# A nanobody against a Planctomycetaceae DUF4351 protein

The surface this nanobody covers is a set of helical faces, a short loop between helices and the end of the target chain, mixing hydrophobic side chains with charged ones. The target is a DUF4351 domain-containing protein from a Planctomycetaceae bacterium, possibly just one domain of it.

Target sequence: MKESVTYQAILKEGREEGREEGREEGREEEARRILLALGTKRFGKPSTKVRRTVASITEPAVFEGLATRMLDVKSWADLLAQIE

Starting nanobody: EVQLLESGGGLVQAGDSLRLSCAASGRTDDIKGMGWFRQAPGKEREFVAAIHLSLDIIYYADSVKGRFTISRDNAKNTVYLQMNSLKPEDTAIYYCAAILSLLGKRHNDANSYDYWGQGTQVTVSS

Co-folded model of the target and the binder:
């Protein structure tokens, strides 16, 4: 009885952590996709270096901040210098 | 090559306010973010607040939202932590920290921070 309850609590905790991680990863990936789409339209196709730099950004708010700054700069390099 | 110096800690009563300062010197042009962490006796260092200076992004730990405010003075390379409605649970050594690049970093992960101050003690009595 106690062992069964403990096992179910472990399973529930794992499912909740997985769901939250999936939501955060979804927000991050969506933000990255939007940044790349906007930047491609404004600056052209990202280089391999630009793609790697953008891939290493992990926080959705950073993508939002970069998107806002996109109007103030003229290139991928100038945009990404703000975080490198 | 970045030095961080915290000040403003002290002993106060629950409900009081304190303002911490963190002055950066050295290679300050390279700083992209600054944050505050705290460590109570017997506990691990925990995130309090952070600001990404290049993008003006501000984060708070849930336990301090609405009570603490992080701000900056770029002319003085200084960030501040205004702590209102202090509680005994806020008792800790408060550390200032700096990030030189946002790449591969998370604001609430102490391992993301490249430089640390020596800390300032905040004690809140009931």
């Amino acid at each position: 009885m106690k062992e069964s309850v403990t096992y179910q609590a472990i399973l529930k905790e794992g499912r909740e952590e997985g769901r939250e991680e999936g939501r955060e990863e979804g927000r991050e990936e969506e933000a990255r996709r939007i940044l790349l789409a906007l930047g491609t339209k404004r600056f052209g196709k990202p280089s391999t270096k630009v793609r790697r730099t953008v891939a290493s950004i992990t926080e959705p708010a950073v993508f939002e901040g970069l998107a806002t700054r996109m109007l103030d700069v003229k290139s991928w390099a100038d945009l990404l210098a703000q975080i490198e | 090559e970045v030095q961080l110096l915290e000040s403003g800690g002290g002993l106060v009563q629950a409900g009081d306010s304190l303002r911490l300062s963190c002055a950066a010197s050295g290679r300050t042009d390279d700083i992209k973010g600054m944050g505050w962490f705290r460590q109570a006796p017997g506990k691990e260092r925990e995130f309090v607040a952070a600001i990404h200076l290049s993008l003006d992004i501000i984060y708070y730990a849930d336990s301090v939202k609405g009570r603490f405010t992080i701000s900056r003075d770029n002319a003085k390379n200084t960030v501040y932590l205004q702590m209102n409605s202090l509680k005994p649970e806020d008792t800790a050594i408060y550390y200032c920290a700096a990030i030189l690049s946002l790449l591969g970093k998370r604001h609430n992960d102490a391992n993301s921070y490249d430089y640390w101050g020596q800390g300032t003690q905040v004690t809140v009595s009931s």

Numbering runs sequentially along each chain, not by an antibody scheme. Nothing here is measured in a lab: structures and outcomes alike are computed predictions. Each trial mutates the template, the best nanobody so far, and is compared with it.

## CDR2 and the helical face

Trial 1 combines Leu55Thr, Ser101Lys and Arg106Ile. Leu55 in CDR2 lies against target Val62, Gly65, Leu66 and Ile83. In CDR3, Ser101 hydrogen-bonds to the target's Ile83 backbone and Arg106 rests on its Glu59. The modelled interface deteriorates sharply, leaving no reliable pose. Small, polar threonine may cover the hydrophobic patch poorly, though any of the mutations could be responsible.

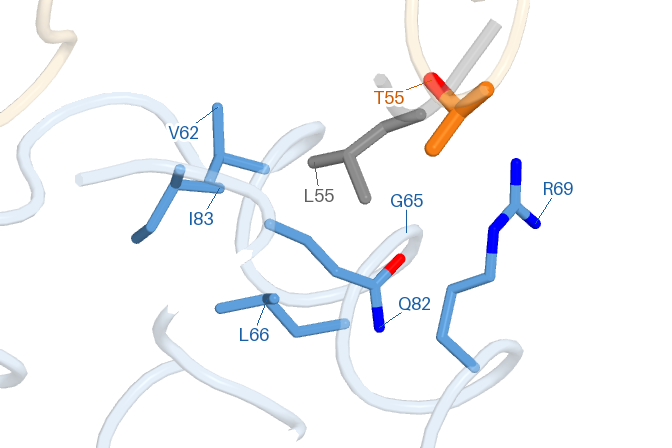
Leu55Thr laid onto the template's pose, with the old side chain gray, the new one orange and target residues, including Val62, Leu66 and Ile83, blue. Throughout, dashed lines are the polar contacts of just the one model drawn; the description keeps to bonds found in a majority of the models.

Trial 2 makes Ser54Phe, Tyr59Asn and Leu102Ile. Ser54 hydrogen-bonds with target Arg69 and Gln82, Tyr59 bonds to target Glu59 and touches Ala61, and Leu102 pairs backbones with target Ile83. The set is predicted to be very harmful. The nanobody cannot be placed with confidence, so crowding by the phenylalanine is only a guess.

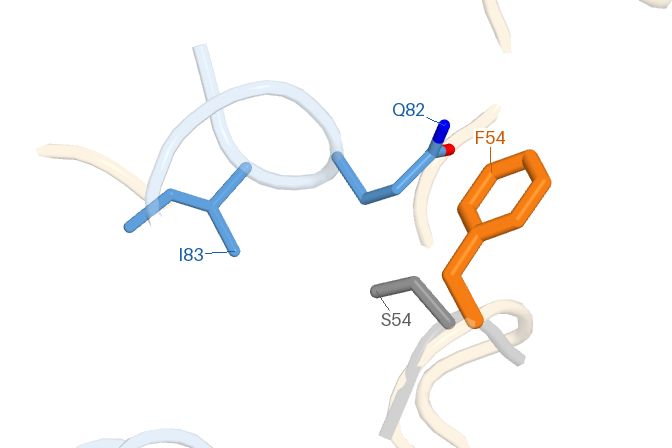
Ser54Phe beside target Gln82 and Ile83.

Trial 3 changes the same CDR2 contacts with Ser54Asp, Leu55Met and Tyr59Lys, replacing the leucine on the hydrophobic patch and the polar groups that bond to target Gln82 and Glu59. The modelled interface deteriorates badly, and no dependable pose emerges. The new charges look complementary to target Arg69 and Glu59, but that apparently cannot make up for the altered shapes.

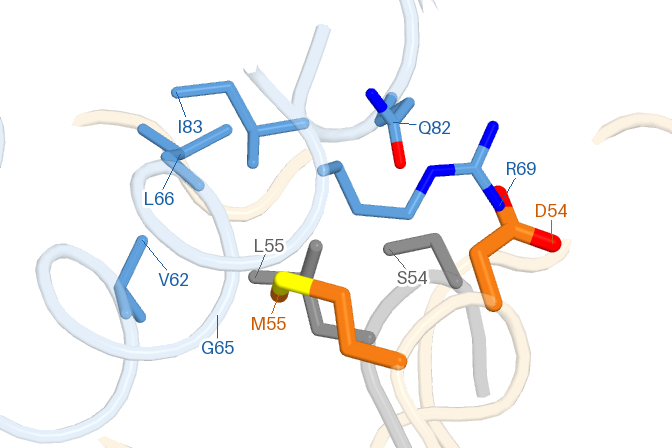
Leu55Met and Ser54Asp near target Val62, Leu66, Arg69 and Gln82.

Trial 4 brings His52Lys, Leu55Trp and Ile57Leu. His52 hydrogen-bonds to target Glu59, while the binder's Ile57 sits on target Ala61 and Val62, next to Leu55. The prediction is strongly harmful, without a trustworthy pose. Tryptophan may be too large for the leucine's place.

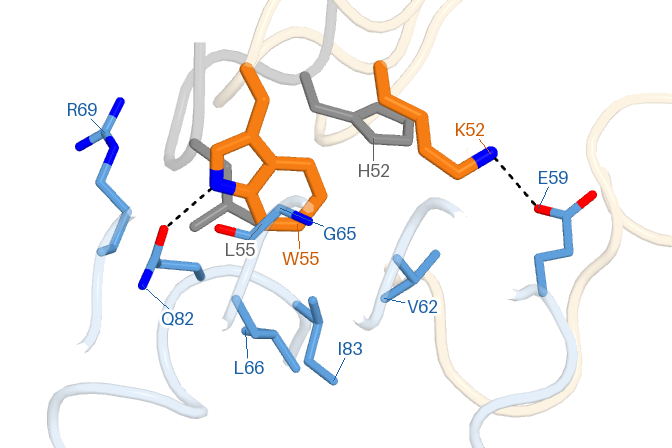
Leu55Trp and His52Lys near target Glu59, Val62, Leu66 and Ile83.

## Target Arg69 and the end of the chain

Trial 5 joins Ser54Tyr, beside target Arg69 and Gln82, with Leu102Phe and Leu103Thr. Both leucines touch target Ile83, and Leu103 also reaches Thr53 and Glu84. The modelled interface deteriorates. Tyr54 loses the bond to Gln82, Phe102 keeps only its backbone pairing, and Thr103 touches only Ile83. Binder His52 and Leu55 lose contacts too, and thinner hydrophobic packing is a plausible cause.

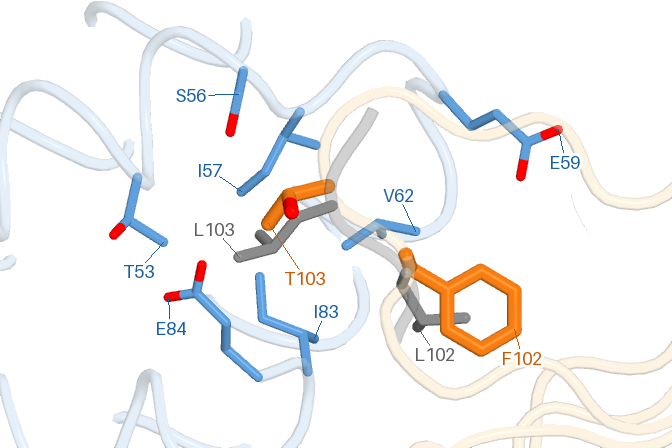
Leu103Thr and Leu102Phe among target Thr53, Val62, Ile83 and Glu84.

Trial 6 tests Ser54Ala, Asp56Asn and Asn108Asp. Besides the serine's hydrogen bonds, this involves the salt bridge from Asp56 to target Arg69; Asn108 has no stable contact. The combination is predicted to be harmless but no gain, so the template stays. Ala54 still touches target Gln82, the bridge disappears, and binder Arg106 forms one with target Glu24. The lost polar contacts seem dispensable, or else are compensated.

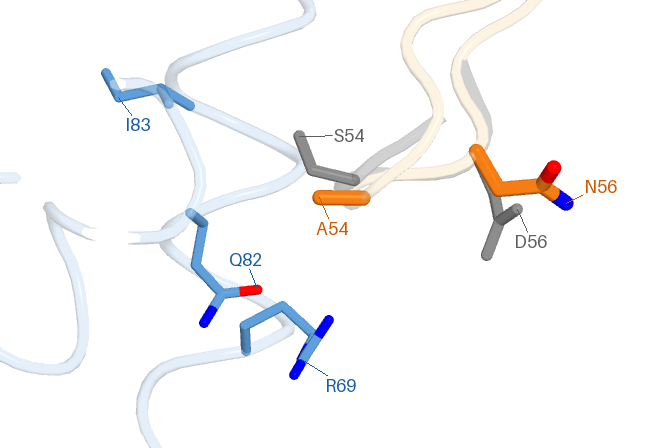
Ser54Ala and Asp56Asn near target Arg69, Gln82 and Ile83.

Trial 7 returns to the residues facing target Gln82 and Arg69 with Ser54Thr and Asp56Arg, and adds Leu100Phe at a position that grazes target Glu84. It is predicted to be harmful. Thr54 retains only the bond to Gln82, Arg56 finds no lasting partner, and Phe100 stays marginal. Since neutralizing position 56 is tolerated, repulsion from target Arg69 is a reasonable suspect.

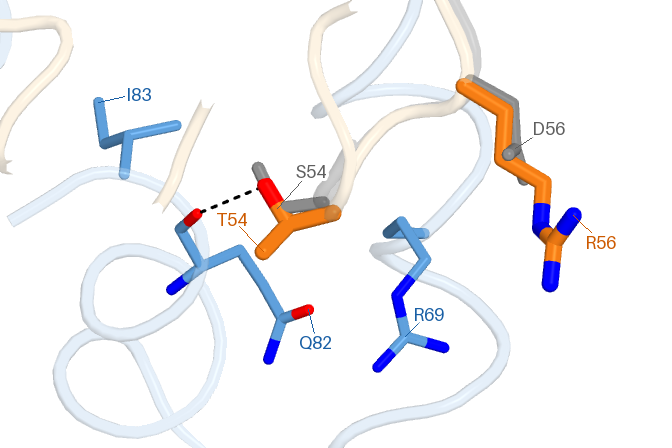
Ser54Thr and Asp56Arg near target Arg69, Gln82 and Ile83.

## The target loop around Glu59

Trial 8 combines Asp56Asn, Gly104Asn and Arg106Lys. Asp56 bridges to target Arg69, Gly104 pairs backbones with target Ser56, and Arg106 lies on target Glu59. The modelled interface improves, and this becomes the template. Asn104 keeps the backbone bond and adds packing on Ser56, while Lys106 only brushes target Thr58 and Glu59 and the salt bridge is gone. The added packing may help, but no trial isolates it.

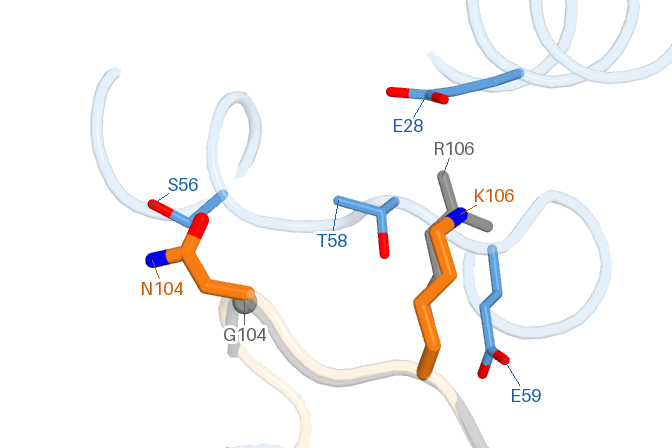
Gly104Asn and Arg106Lys with target Glu28, Ser56, Thr58 and Glu59.

Trial 9 pairs Met34Val, at a CDR1 position without stable target contact, with His52Tyr, at a hydrogen-bond partner of target Glu59. The pair is predicted to be helpful and is carried forward. Tyr52 keeps that bond and also packs against target Glu59 and Val62, although binder Leu55 leaves target Leu66 and binder His107 loses its packing on Glu59. The larger ring probably suits this boundary between polar and hydrophobic surface; Val34 could contribute indirectly.

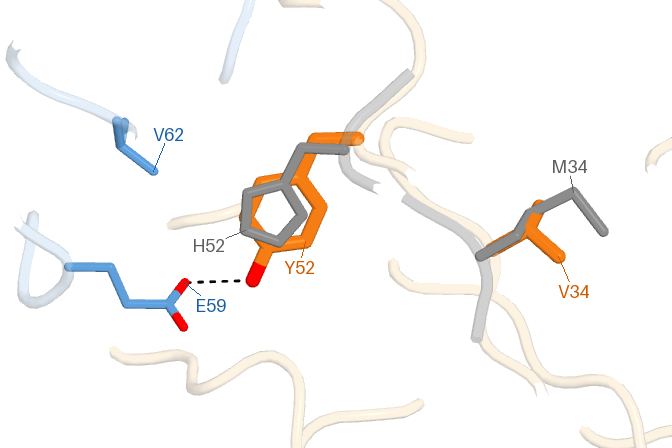
His52Tyr and Met34Val, with target Glu59 and Val62.

Trial 10 makes Ser54Ala and Asn108Tyr. The serine bonds to and touches target Gln82, and the asparagine has no settled partner. The modelled interface is essentially unchanged, and the template stands. Ala54 only grazes target Arg69 and Gln82, Tyr108 makes no stable contact, and binder Lys106 gains a bond to the target's Thr58 backbone. The serine hydroxyl again looks optional.

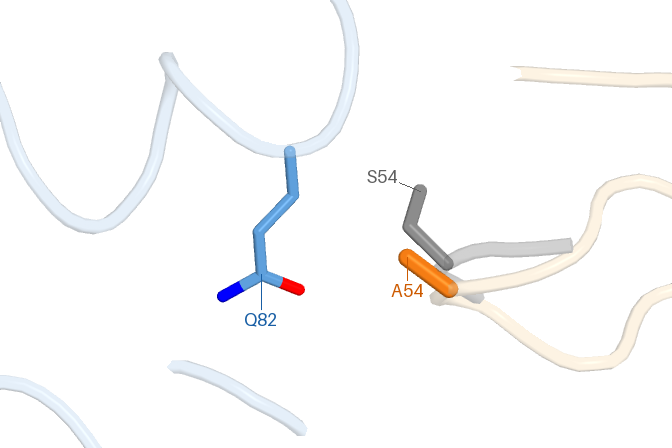
Ser54Ala next to target Gln82.

Trial 11 introduces Ile58Leu, Ile99Arg and Lys105Arg. Of the old residues, only Lys105 steadily engages the target, through a backbone bond to Thr58. The modelled interface improves, and all three mutations enter the template. Leu58 and Arg99 make no stable contact, and Arg105 merely skims the target loop. Elsewhere, binder Lys32, Leu103 and Lys106 gain packing on target Glu84, Ile57 and Glu59 respectively, while binder Leu55 and Asn104 lose theirs on target Ile83 and Ser56. The contacts do not clearly explain the gain.

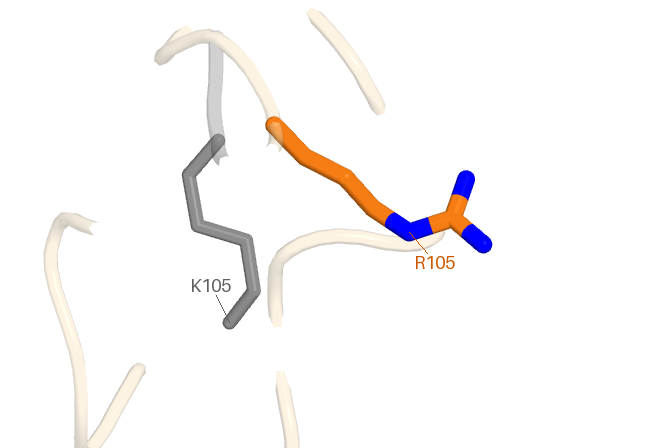
Lys105Arg, with no target residue close enough to be drawn.

## CDR2 and CDR3 across the site

Trial 12 couples Ser54Ala, at the serine bonded to target Arg69 and Gln82, with Asp114Asn, which has no steady target contact. Together they are predicted to be harmless, and neither is adopted. Ala54 drops the hydrogen bonds but stays against Gln82, and Asn114 gains no partner. Small size may matter more than polarity at position 54.

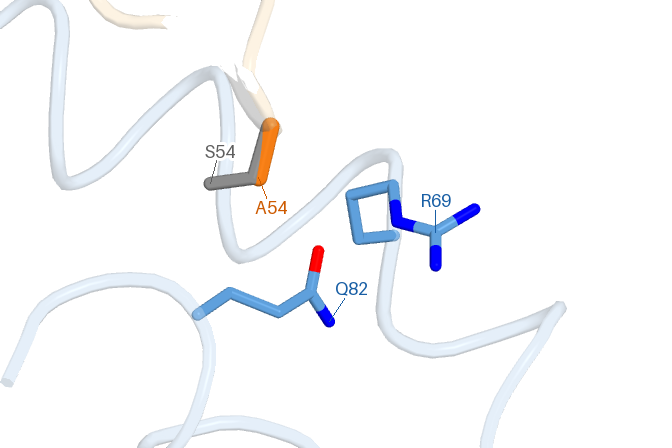
Ser54Ala beside target Arg69 and Gln82.

Trial 13 tries Ile57Met, Tyr59Trp and Leu102Ile. Binder Ile57 covers target Ala61 and Val62, Tyr59 now only brushes target Glu59 and Ala61, and Leu102 holds target Ile83. The modelled interface deteriorates severely. Met57 and Ile102 preserve the old contacts, Ile102 adds target Val62, and Trp59 grazes Ala61. However, binder Leu55 comes off target Val62 and Gly65, and binder Tyr52 stops packing on Glu59. The new shapes may displace these neighbours, a cost that a new bridge from binder Lys106 to target Glu24 does not offset.

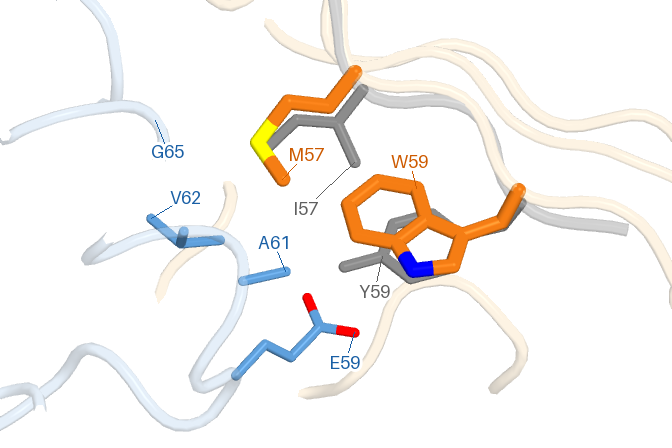
Ile57Met and Tyr59Trp against target Glu59, Ala61, Val62 and Gly65.

Trial 14 makes Tyr59Thr, Arg105Tyr and His107Thr. The first two old residues touch the target lightly, whereas His107 hydrogen-bonds to target Glu59 through backbone and side chain. These mutations are predicted to be very harmful, and the pose becomes uncertain. Threonine may be too short to replace the histidine, and losing a positive charge near the glutamate could add to the cost.

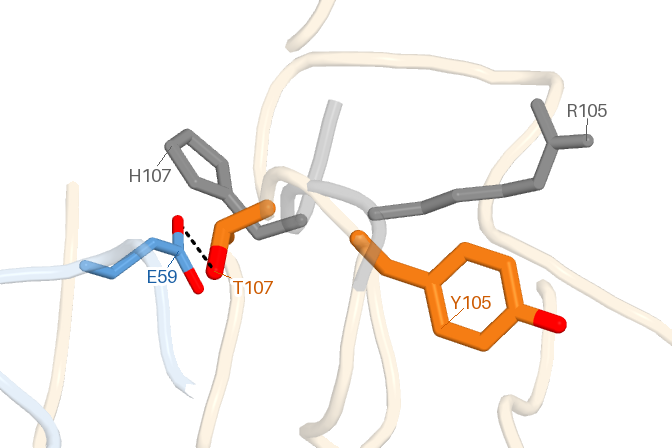
His107Thr and Arg105Tyr near target Glu59.

Trial 15 combines Tyr52His with Leu103Phe. Tyr52 engages target Glu59 and Val62, and Leu103 nestles among target Thr53, Ser56, Ile57, Ile83 and Glu84. The modelled interface deteriorates greatly. His52 only grazes Val62, and although Phe103 keeps the same neighbours, binder Leu102 loses its backbone bond to Ile83. Binder Lys32 shifts from target Gln82 and Ile83 to Glu84, and binder Arg99 bridges to target Glu59. Earlier templates work with histidine at 52, so the bulkier phenylalanine may share the blame by pushing the target's chain end aside.

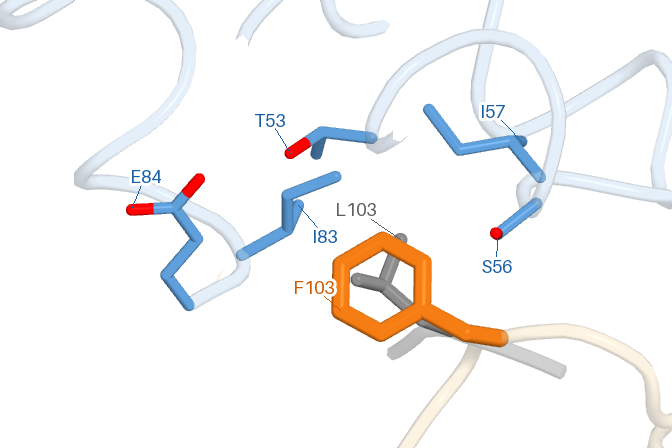
Leu103Phe among target Thr53, Ser56, Ile57, Ile83 and Glu84.

Trial 16 makes Asn111Glu and Ser112Ala, at CDR3 positions with no lasting target contact. They are predicted to be harmless, and the template is retained. Neither new residue engages the target, which probably explains the indifference.

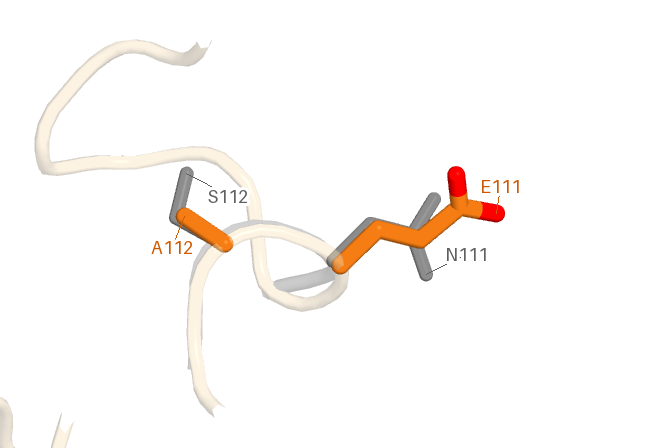
Asn111Glu and Ser112Ala, with no target residue near enough to be drawn.

Trial 17 applies Ser54Gln, Leu55Tyr and Leu102Val. The serine bonds with target Arg69 and Gln82, Leu55 lies on target Val62 and Gly65, and Leu102 holds target Ile83. The result is predicted to be severely harmful, with no credible pose. Larger side chains may crowd the helical face while valine covers less of Ile83, but the effects cannot be separated.

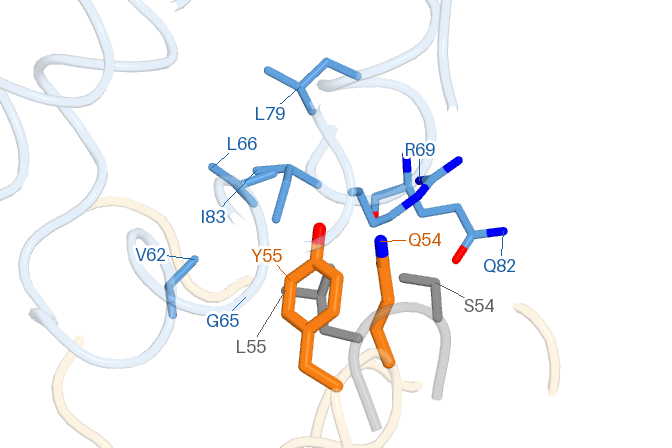
Leu55Tyr and Ser54Gln near target Val62, Gly65, Arg69, Gln82 and Ile83.

## The whole interface

The best design is the template from trial 11, carrying Met34Val, His52Tyr, Asp56Asn, Ile58Leu, Ile99Arg, Gly104Asn, Lys105Arg and Arg106Lys. Its modelled interface is confident and far better than the starting one.

Final nanobody: EVQLLESGGGLVQAGDSLRLSCAASGRTDDIKGVGWFRQAPGKEREFVAAIYLSLNILYYADSVKGRFTISRDNAKNTVYLQMNSLKPEDTAIYYCAARLSLLNRKHNDANSYDYWGQGTQVTVSS

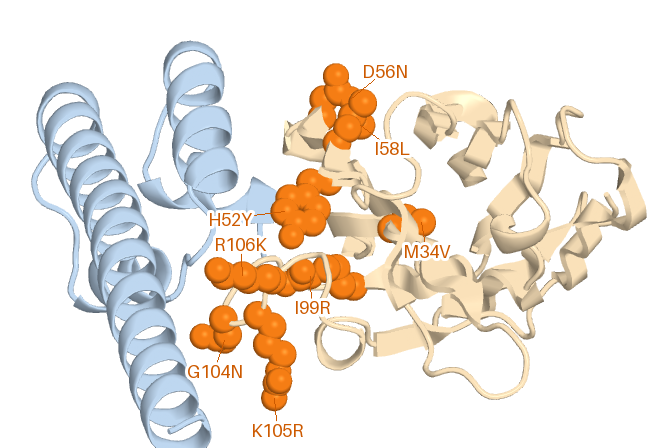
The final complex, with the target pale blue, the binder pale orange and side chains that differ from the start as orange spheres.

The predictions favor aliphatic side chains on this target's hydrophobic surface: binder Leu55 and Ile57 over target Ala61, Val62 and Gly65, and binder Leu102 and Leu103 around target Ile83. Every trial replacing one of these fares worse, though always alongside other mutations. Target Glu59 appears to want hydrogen-bonding rings, binder Tyr52 and His107, with Lys106 alongside. Backbone bonds from binder Leu102 and Asn104 to target Ile83 and Ser56 secure CDR3, and binder Lys32 covers the target's chain end.

At binder position 54 the predictions favor serine or alanine, and at 56 neutral asparagine serves without a salt bridge. Binder positions 108, 111, 112 and 114 tolerate the changes tried. The things to avoid, as far as combined mutations can show, are bulk at binder position 54, a positive charge facing target Arg69, replacing binder Tyr59, and reshaping the leucines that carry the interface.